Scientist: The target is an ArsR family transcriptional regulator from Eremococcus coleocola: MQHEHELVQIFKLLGHPIRLTIVKLLSDADHMTVGAIVDAVELPQPTVSQQLAKLKAGNIVDAERAGTNVKYSLSNPIVKQIVKDIK

The starting nanobody, numbered sequentially: QVQLVESGGGLVQAGGSLRLSCAASGYTFSIVFMGWYRQAPGKERELVAGISIRLGLTYYADSVKGRFTISRDNAKNTVYLQMNSLKPEDTAVYYCAAFTKSRSEPAYWGQGTQVTVSS

Here is the predicted structure of the unmutated complex.
Amino acid sequence: MQHEHELVQIFKLLGHPIRLTIVKLLSDADHMTVGAIVDAVELPQPTVSQQLAKLKAGNIVDAERAGTNVKYSLSNPIVKQIVKDIK
Amino acid sequence: QVQLVESGGGLVQAGGSLRLSCAASGYTFSIVFMGWYRQAPGKERELVAGISIRLGLTYYADSVKGRFTISRDNAKNTVYLQMNSLKPEDTAVYYCAAFTKSRSEPAYWGQGTQVTVSS
Repeated sequence: MQHEHELVQIFKLLGHPIRLTIVKLLSDADHMTVGAIVDAVELPQPTVSQQLAKLKAGNIVDAERAGTNVKYSLSNPIVKQIVKDIK
Repeated sequence: QVQLVESGGGLVQAGGSLRLSCAASGYTFSIVFMGWYRQAPGKERELVAGISIRLGLTYYADSVKGRFTISRDNAKNTVYLQMNSLKPEDTAVYYCAAFTKSRSEPAYWGQGTQVTVSS
């Protein structure tokens, strides 16, 4: 029940082309700023920020302050394994 | 510079469909994202749908997801918005917009095309 519910939420969140692309980028990098992610996916920053907020609320990524910047990293161990297996 | 020209707007009954086109011309190699904003009377302009040029990543606002489809003609710097199952609340002026790299807001706007959905 609890484990199955978490898996369902993960698949819902990763079943989106923008979010999957962001997660794959973060699997290759230690941390990325919002600006770096925007440059890599070439989407409007408000759109990227909205998708990052969804990933954070779903416990897939963490955000850490680094001076004046916010850096995102992939933090969910299940998601790390999924992305490693599909690459 | 870049010029954006929309076409395809008009009047349609609720439940109907329209297809908008936006052709980009000029120095288009700098464009990284093209999309559609809409503005209803008394409301702020909102991003409805868009597509990244290099990656083909699509974005849809929740209010139109499943009803609208954005596509791009690879040869023509043209994007299309197929609007199905139209509702009166979709009534707005629709604007094509283009972003250049590292911008948080559009660099270029089209003139707008009116979409009116009658009940």

All structures and binding outcomes here are computed predictions, not measurements.

Before I order the nanobody mutation p.Phe33Arg, does it hurt binding?

Colleague: No, it's predicted to be essentially neutral. Like phenylalanine, arginine at this CDR1 position lies against target Leu43 and Pro44. It adds a hydrogen bond to target Glu42's backbone, but binder Phe99 leaves Pro44, perhaps offsetting that. The starting design stays.

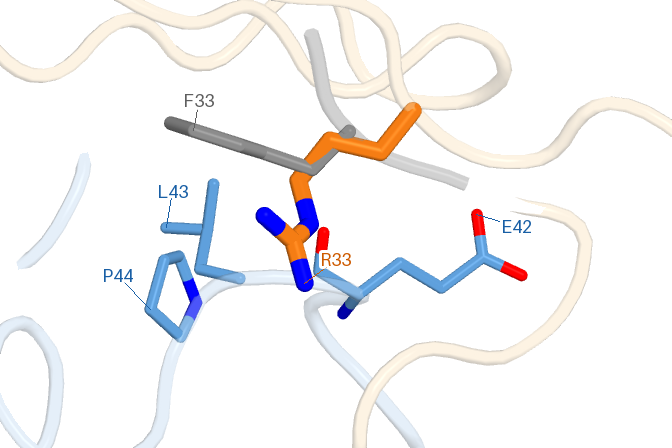
Here p.Phe33Arg is shown by target Glu42, Leu43 and Pro44, with the old side chain gray, the new orange and the target blue. These views use one predicted model apiece and draw its polar contacts as dashes; the description keeps to bonds found in a majority of the models.

Scientist: Would I regret combining p.Val32Asp, p.Lys101Ser and p.Ser102Gly?

Colleague: Probably; predicted binding gets worse. Asp32 in CDR1 puts negative charge beside target Glu42, while CDR3 loses Ser102's hydrogen bond to target Asp39. Either could contribute.

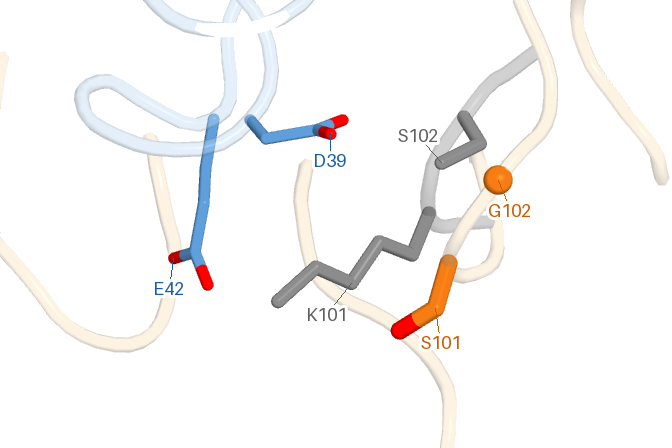
Mutations p.Ser102Gly and p.Lys101Ser appear with target Asp39 and Glu42.

Scientist: Does binding get worse or better with p.Val32Arg plus p.Leu55Val?

Colleague: Better, the predictions say, making this the best design so far. Arg32 keeps valine's contact with target Glu42 and adds a salt bridge. Val55 in CDR2 touches Glu42 as well as target Val41. Charge pairing plausibly helps, though both mutations arrive together.

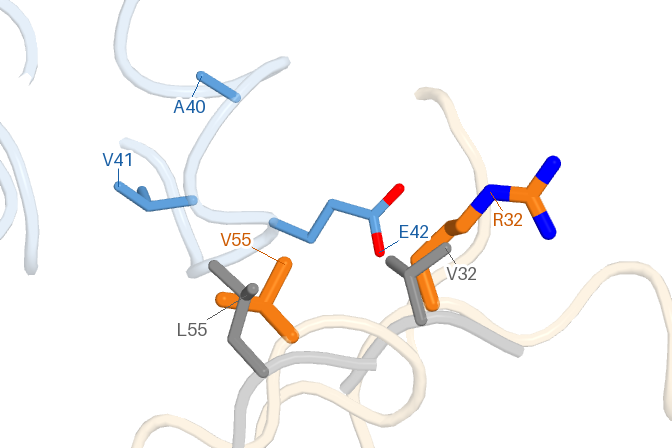
Mutations p.Leu55Val and p.Val32Arg appear with target Ala40, Val41 and Glu42.

Scientist: Assess whether adding p.Phe33Tyr damages binding.

Colleague: It does; predicted binding suffers badly, with no reliable bound arrangement. The extra hydroxyl may fit poorly by target Leu43 and Pro44. Flexible arginine is tolerated in the starting design, so polarity alone doesn't explain it.

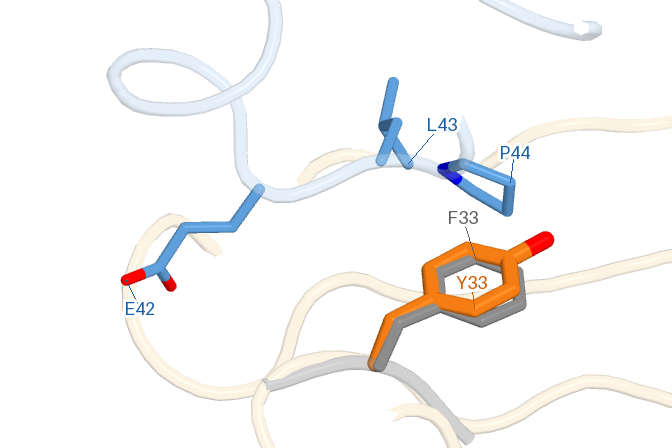
Mutation p.Phe33Tyr appears with target Glu42, Leu43 and Pro44.

Scientist: Would you expect p.Ser52Leu to help the binder engage?

Colleague: No, it should hinder engagement severely, and its placement becomes uncertain. Ser52 in CDR2 sits against target Glu42, where leucine may lack room.

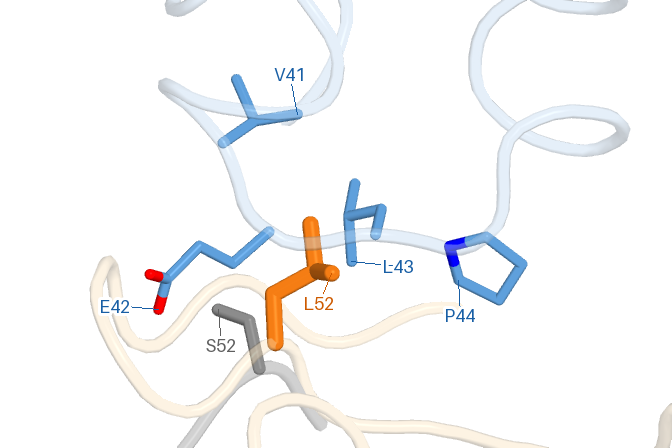
Mutation p.Ser52Leu is overlaid on the earlier pose, by target Val41, Glu42, Leu43 and Pro44.

Scientist: Before p.Ser52Val with p.Phe99Ile goes on the order sheet, does it hurt binding?

Colleague: Yes, predicted binding suffers. Val52 reaches target Leu43, and Ile99 in CDR3 retains contact with target Pro44. But binder Arg32 loses its salt bridge, and binder Val55 and Leu57 leave target Val41. Added bulk at 52 may displace its neighbors.

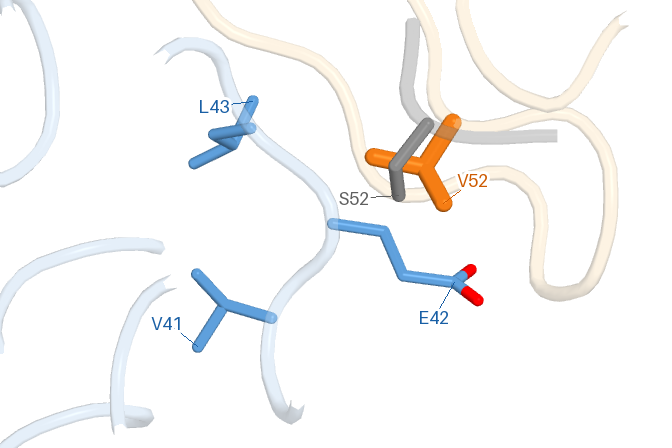
Mutation p.Ser52Val appears with target Val41, Glu42 and Leu43.

Scientist: Is the trio p.Arg32Lys, p.Val55Arg and p.Leu57Arg something I'd regret?

Colleague: Probably; predicted binding is far worse, without a convincing complex. Leu57 in CDR2 normally covers target Pro17, Thr21, Val41 and Leu43. That largely hydrophobic patch seems ill suited to arginine, though any of the three could be responsible.

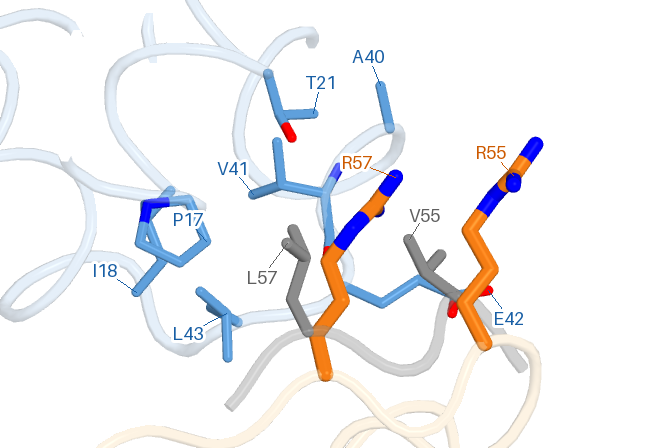
Mutations p.Leu57Arg and p.Val55Arg appear with target Pro17, Ile18, Thr21 and Ala40 through Leu43.

Scientist: Is binding worse or better with p.Glu105Arg?

Colleague: Most likely neither, by prediction. Neither side chain at this CDR3 position makes lasting target contact, so the reversed charge apparently finds no partner. The best design so far stands.

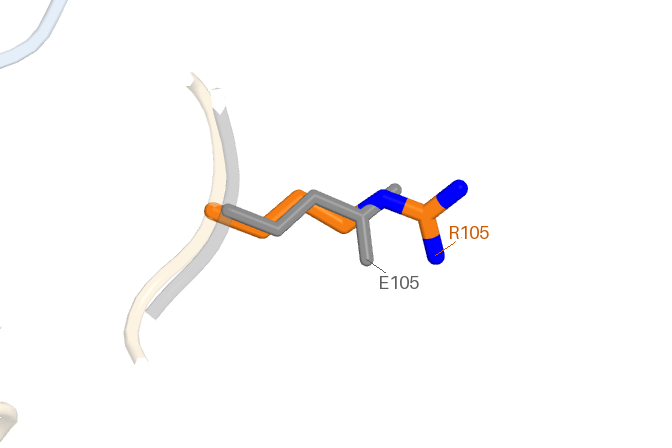
Mutation p.Glu105Arg has no target residue close enough to draw.

Scientist: Assess whether p.Phe33Trp, p.Tyr59Leu and p.Ser104Ile together damage binding.

Colleague: They do; predicted binding falls sharply, and no dependable pose emerges. Tryptophan may crowd target Leu43 and Pro44, while leucine replaces a CDR2 ring resting on target Ile18 and Thr47. Ser104 only grazes target Pro46 beforehand. Their effects can't be separated here.

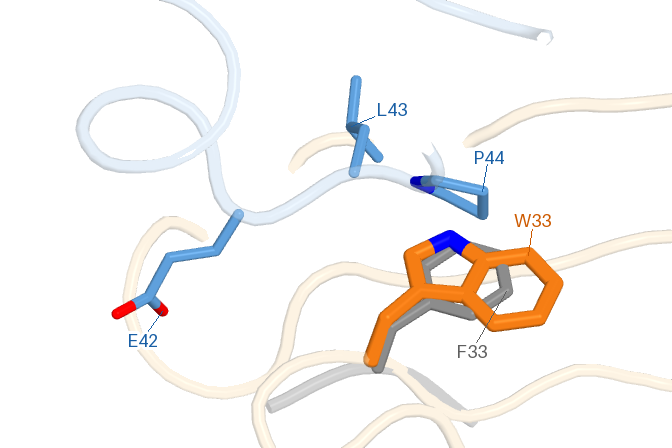
Mutation p.Phe33Trp appears with target Glu42, Leu43 and Pro44.

Scientist: Would you expect p.Ser52His with p.Val55Tyr to help?

Colleague: No, they should greatly hinder engagement, leaving the binder's position unresolved. Rings replace two small side chains beside target Val41 and Glu42, which suggests crowding.

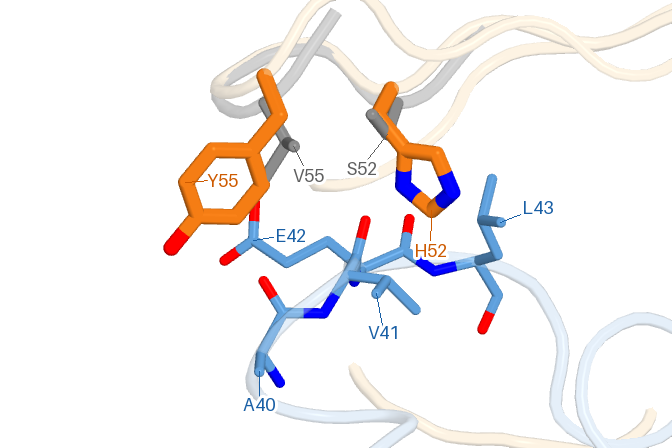
Mutations p.Ser52His and p.Val55Tyr are overlaid on the earlier pose, by target Ala40 through Leu43.

Scientist: Before I order p.Tyr59Leu alone, does it hurt binding?

Colleague: Yes, predicted binding suffers. Leucine still touches target Ile18 and Thr47, so the contacts don't explain the loss. Perhaps a flat ring covers that helical surface better.

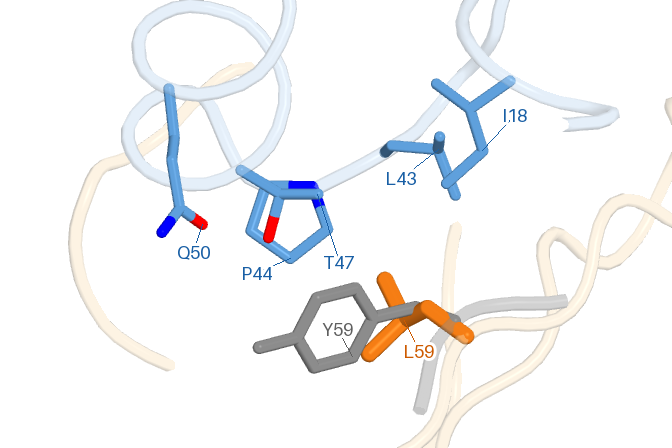
Mutation p.Tyr59Leu appears with target Ile18, Leu43, Pro44, Thr47 and Gln50.

Scientist: Would I regret p.Ile53Leu?

Colleague: Not really; predicted binding is about unchanged. These similar hydrophobic side chains in CDR2 both lack steady target contact. The mutation isn't carried forward here.

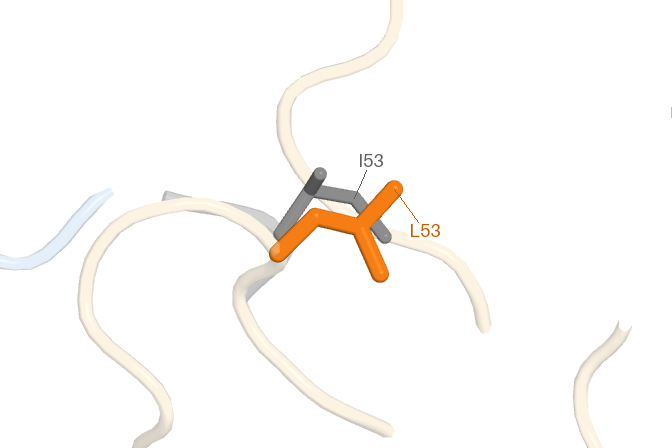
Mutation p.Ile53Leu has no target residue close enough to draw.

Scientist: Does binding get worse or better with p.Ala107Leu?

Colleague: Better, in the model, so this becomes the best design so far. Position 107 in CDR3 has no stable target contact before or after. However, binder Phe99 now reaches target Glu42 and Leu43, and binder Ser52 shifts its packing from Glu42 to Leu43. Leucine may help indirectly by shaping the loop.

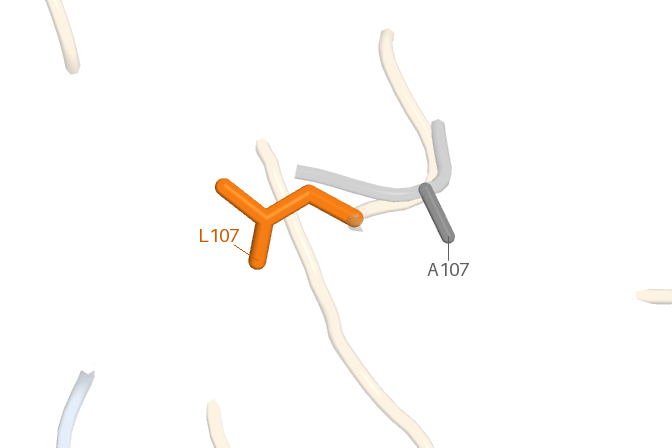
Mutation p.Ala107Leu has no target residue close enough to draw.

Scientist: Assess whether p.Arg32Val with p.Ser104Gly damages binding.

Colleague: It does; predicted binding suffers. Valine still touches target Glu42 but cannot form a salt bridge. Gly104, like serine, makes no steady contact, yet might loosen CDR3: binder Phe99 leaves Glu42, and binder Ser102 loses its hydrogen bond to target Asp39.

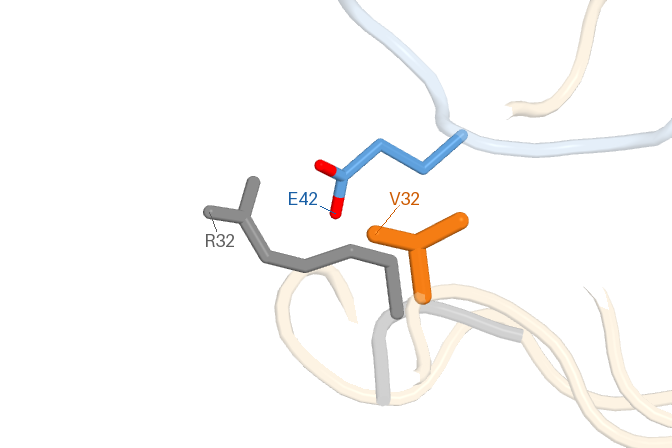
Mutation p.Arg32Val appears with target Glu42.

Scientist: Would you expect p.Ser52Lys, p.Arg54Lys and p.Val55Ile to help?

Colleague: No, they should hinder engagement greatly. Lys52 keeps serine's hydrogen bond to target Val41's backbone, but position 54 in CDR2 loses its salt bridge to target Glu42, and 55 leaves Val41. The binder shifts, taking its Leu57 off target Pro17 and Thr21. New contacts elsewhere apparently don't compensate.

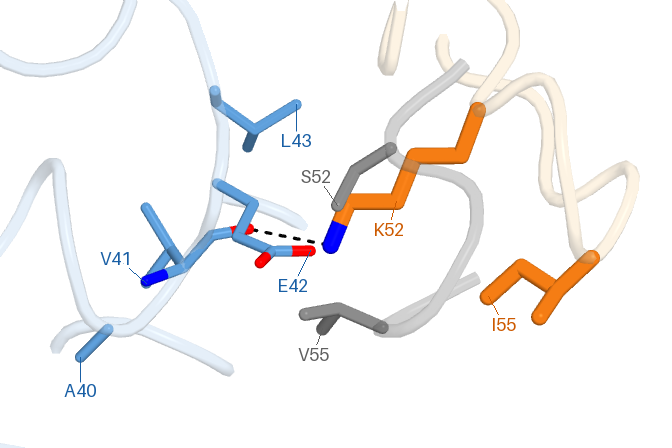
Mutations p.Ser52Lys and p.Val55Ile appear with target Ala40 through Leu43.

Scientist: Before I order p.Arg54Lys with p.Phe99His, does that hurt binding?

Colleague: Yes, predicted binding suffers greatly. Lys54 keeps the positive charge but only brushes target Glu42, losing arginine's salt bridge. The smaller, more polar His99 retains target Pro44 but gives up Glu42 and Leu43. Both losses may matter.

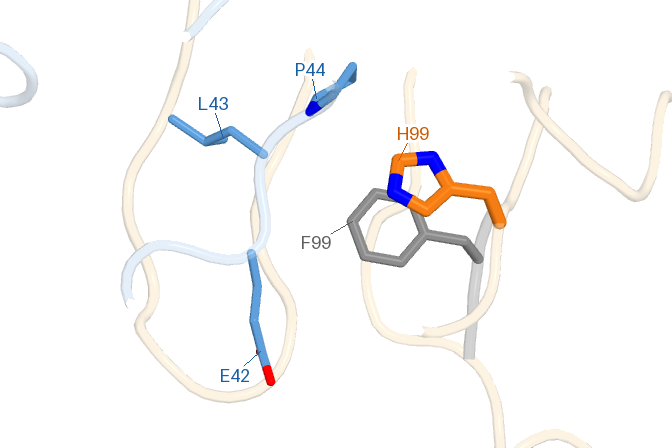
Mutation p.Phe99His appears with target Glu42, Leu43 and Pro44.

Scientist: Would I regret combining p.Ile53Leu, p.Thr58Tyr and p.Glu105Arg?

Colleague: No, predicted binding improves, and all three are kept. Arg105 now forms salt bridges with target Asp39 and Glu42, and binder Ser52 gains a hydrogen bond to Glu42's backbone, although binder Ser102 loses its bond to Asp39. Leu53 still lacks steady contact, and Tyr58 in CDR2, like threonine, just skims target Ile18. The bridges plausibly help, but p.Glu105Arg and p.Ile53Leu are each neutral in the earlier background, so no single mutation earns the credit.

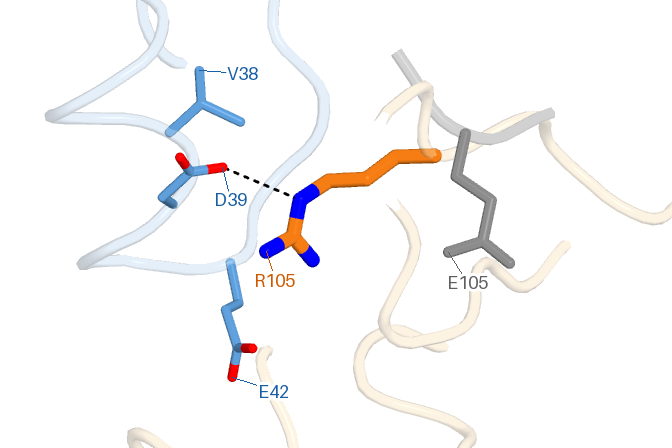
Mutation p.Glu105Arg appears with target Val38, Asp39 and Glu42.

Scientist: Which design is best overall?

Colleague: That last mutant, predicted to bind far better than the start, with a confidently modeled interface. It carries p.Val32Arg, p.Ile53Leu, p.Leu55Val, p.Thr58Tyr, p.Glu105Arg and p.Ala107Leu: QVQLVESGGGLVQAGGSLRLSCAASGYTFSIRFMGWYRQAPGKERELVAGISLRVGLYYYADSVKGRFTISRDNAKNTVYLQMNSLKPEDTAVYYCAAFTKSRSRPLYWGQGTQVTVSS

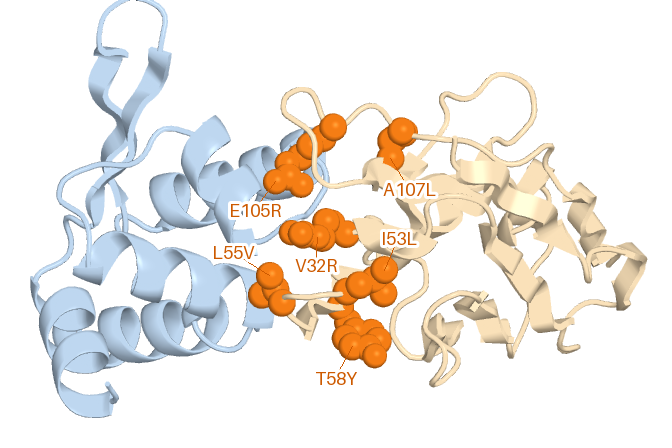
The final complex shows the target in pale blue, the binder in pale orange and the changed side chains as orange spheres.

Scientist: So what does this target want from a binder?

Colleague: The predictions favor positive charge facing target Asp39 and Glu42, supplied by binder Arg32 and Arg105. Alongside that, they favor hydrophobic cover: binder Phe33 and Phe99 on target Leu43 and Pro44, Val55 on Val41, Leu57 on Pro17, Thr21 and Val41, and aromatic Tyr59 on Ile18 and Thr47. Binder Ser52 is best left small and able to hydrogen-bond to the target's backbone, and Leu107 seems to provide indirect support.

They argue against larger residues at binder position 52, tyrosine at 33 and leucine at 59. On evidence from combined mutations only, they also disfavor an acid at 32, lysine at 54, tryptophan at 33, histidine at 99, and arginines over the hydrophobic patch at 55 and 57.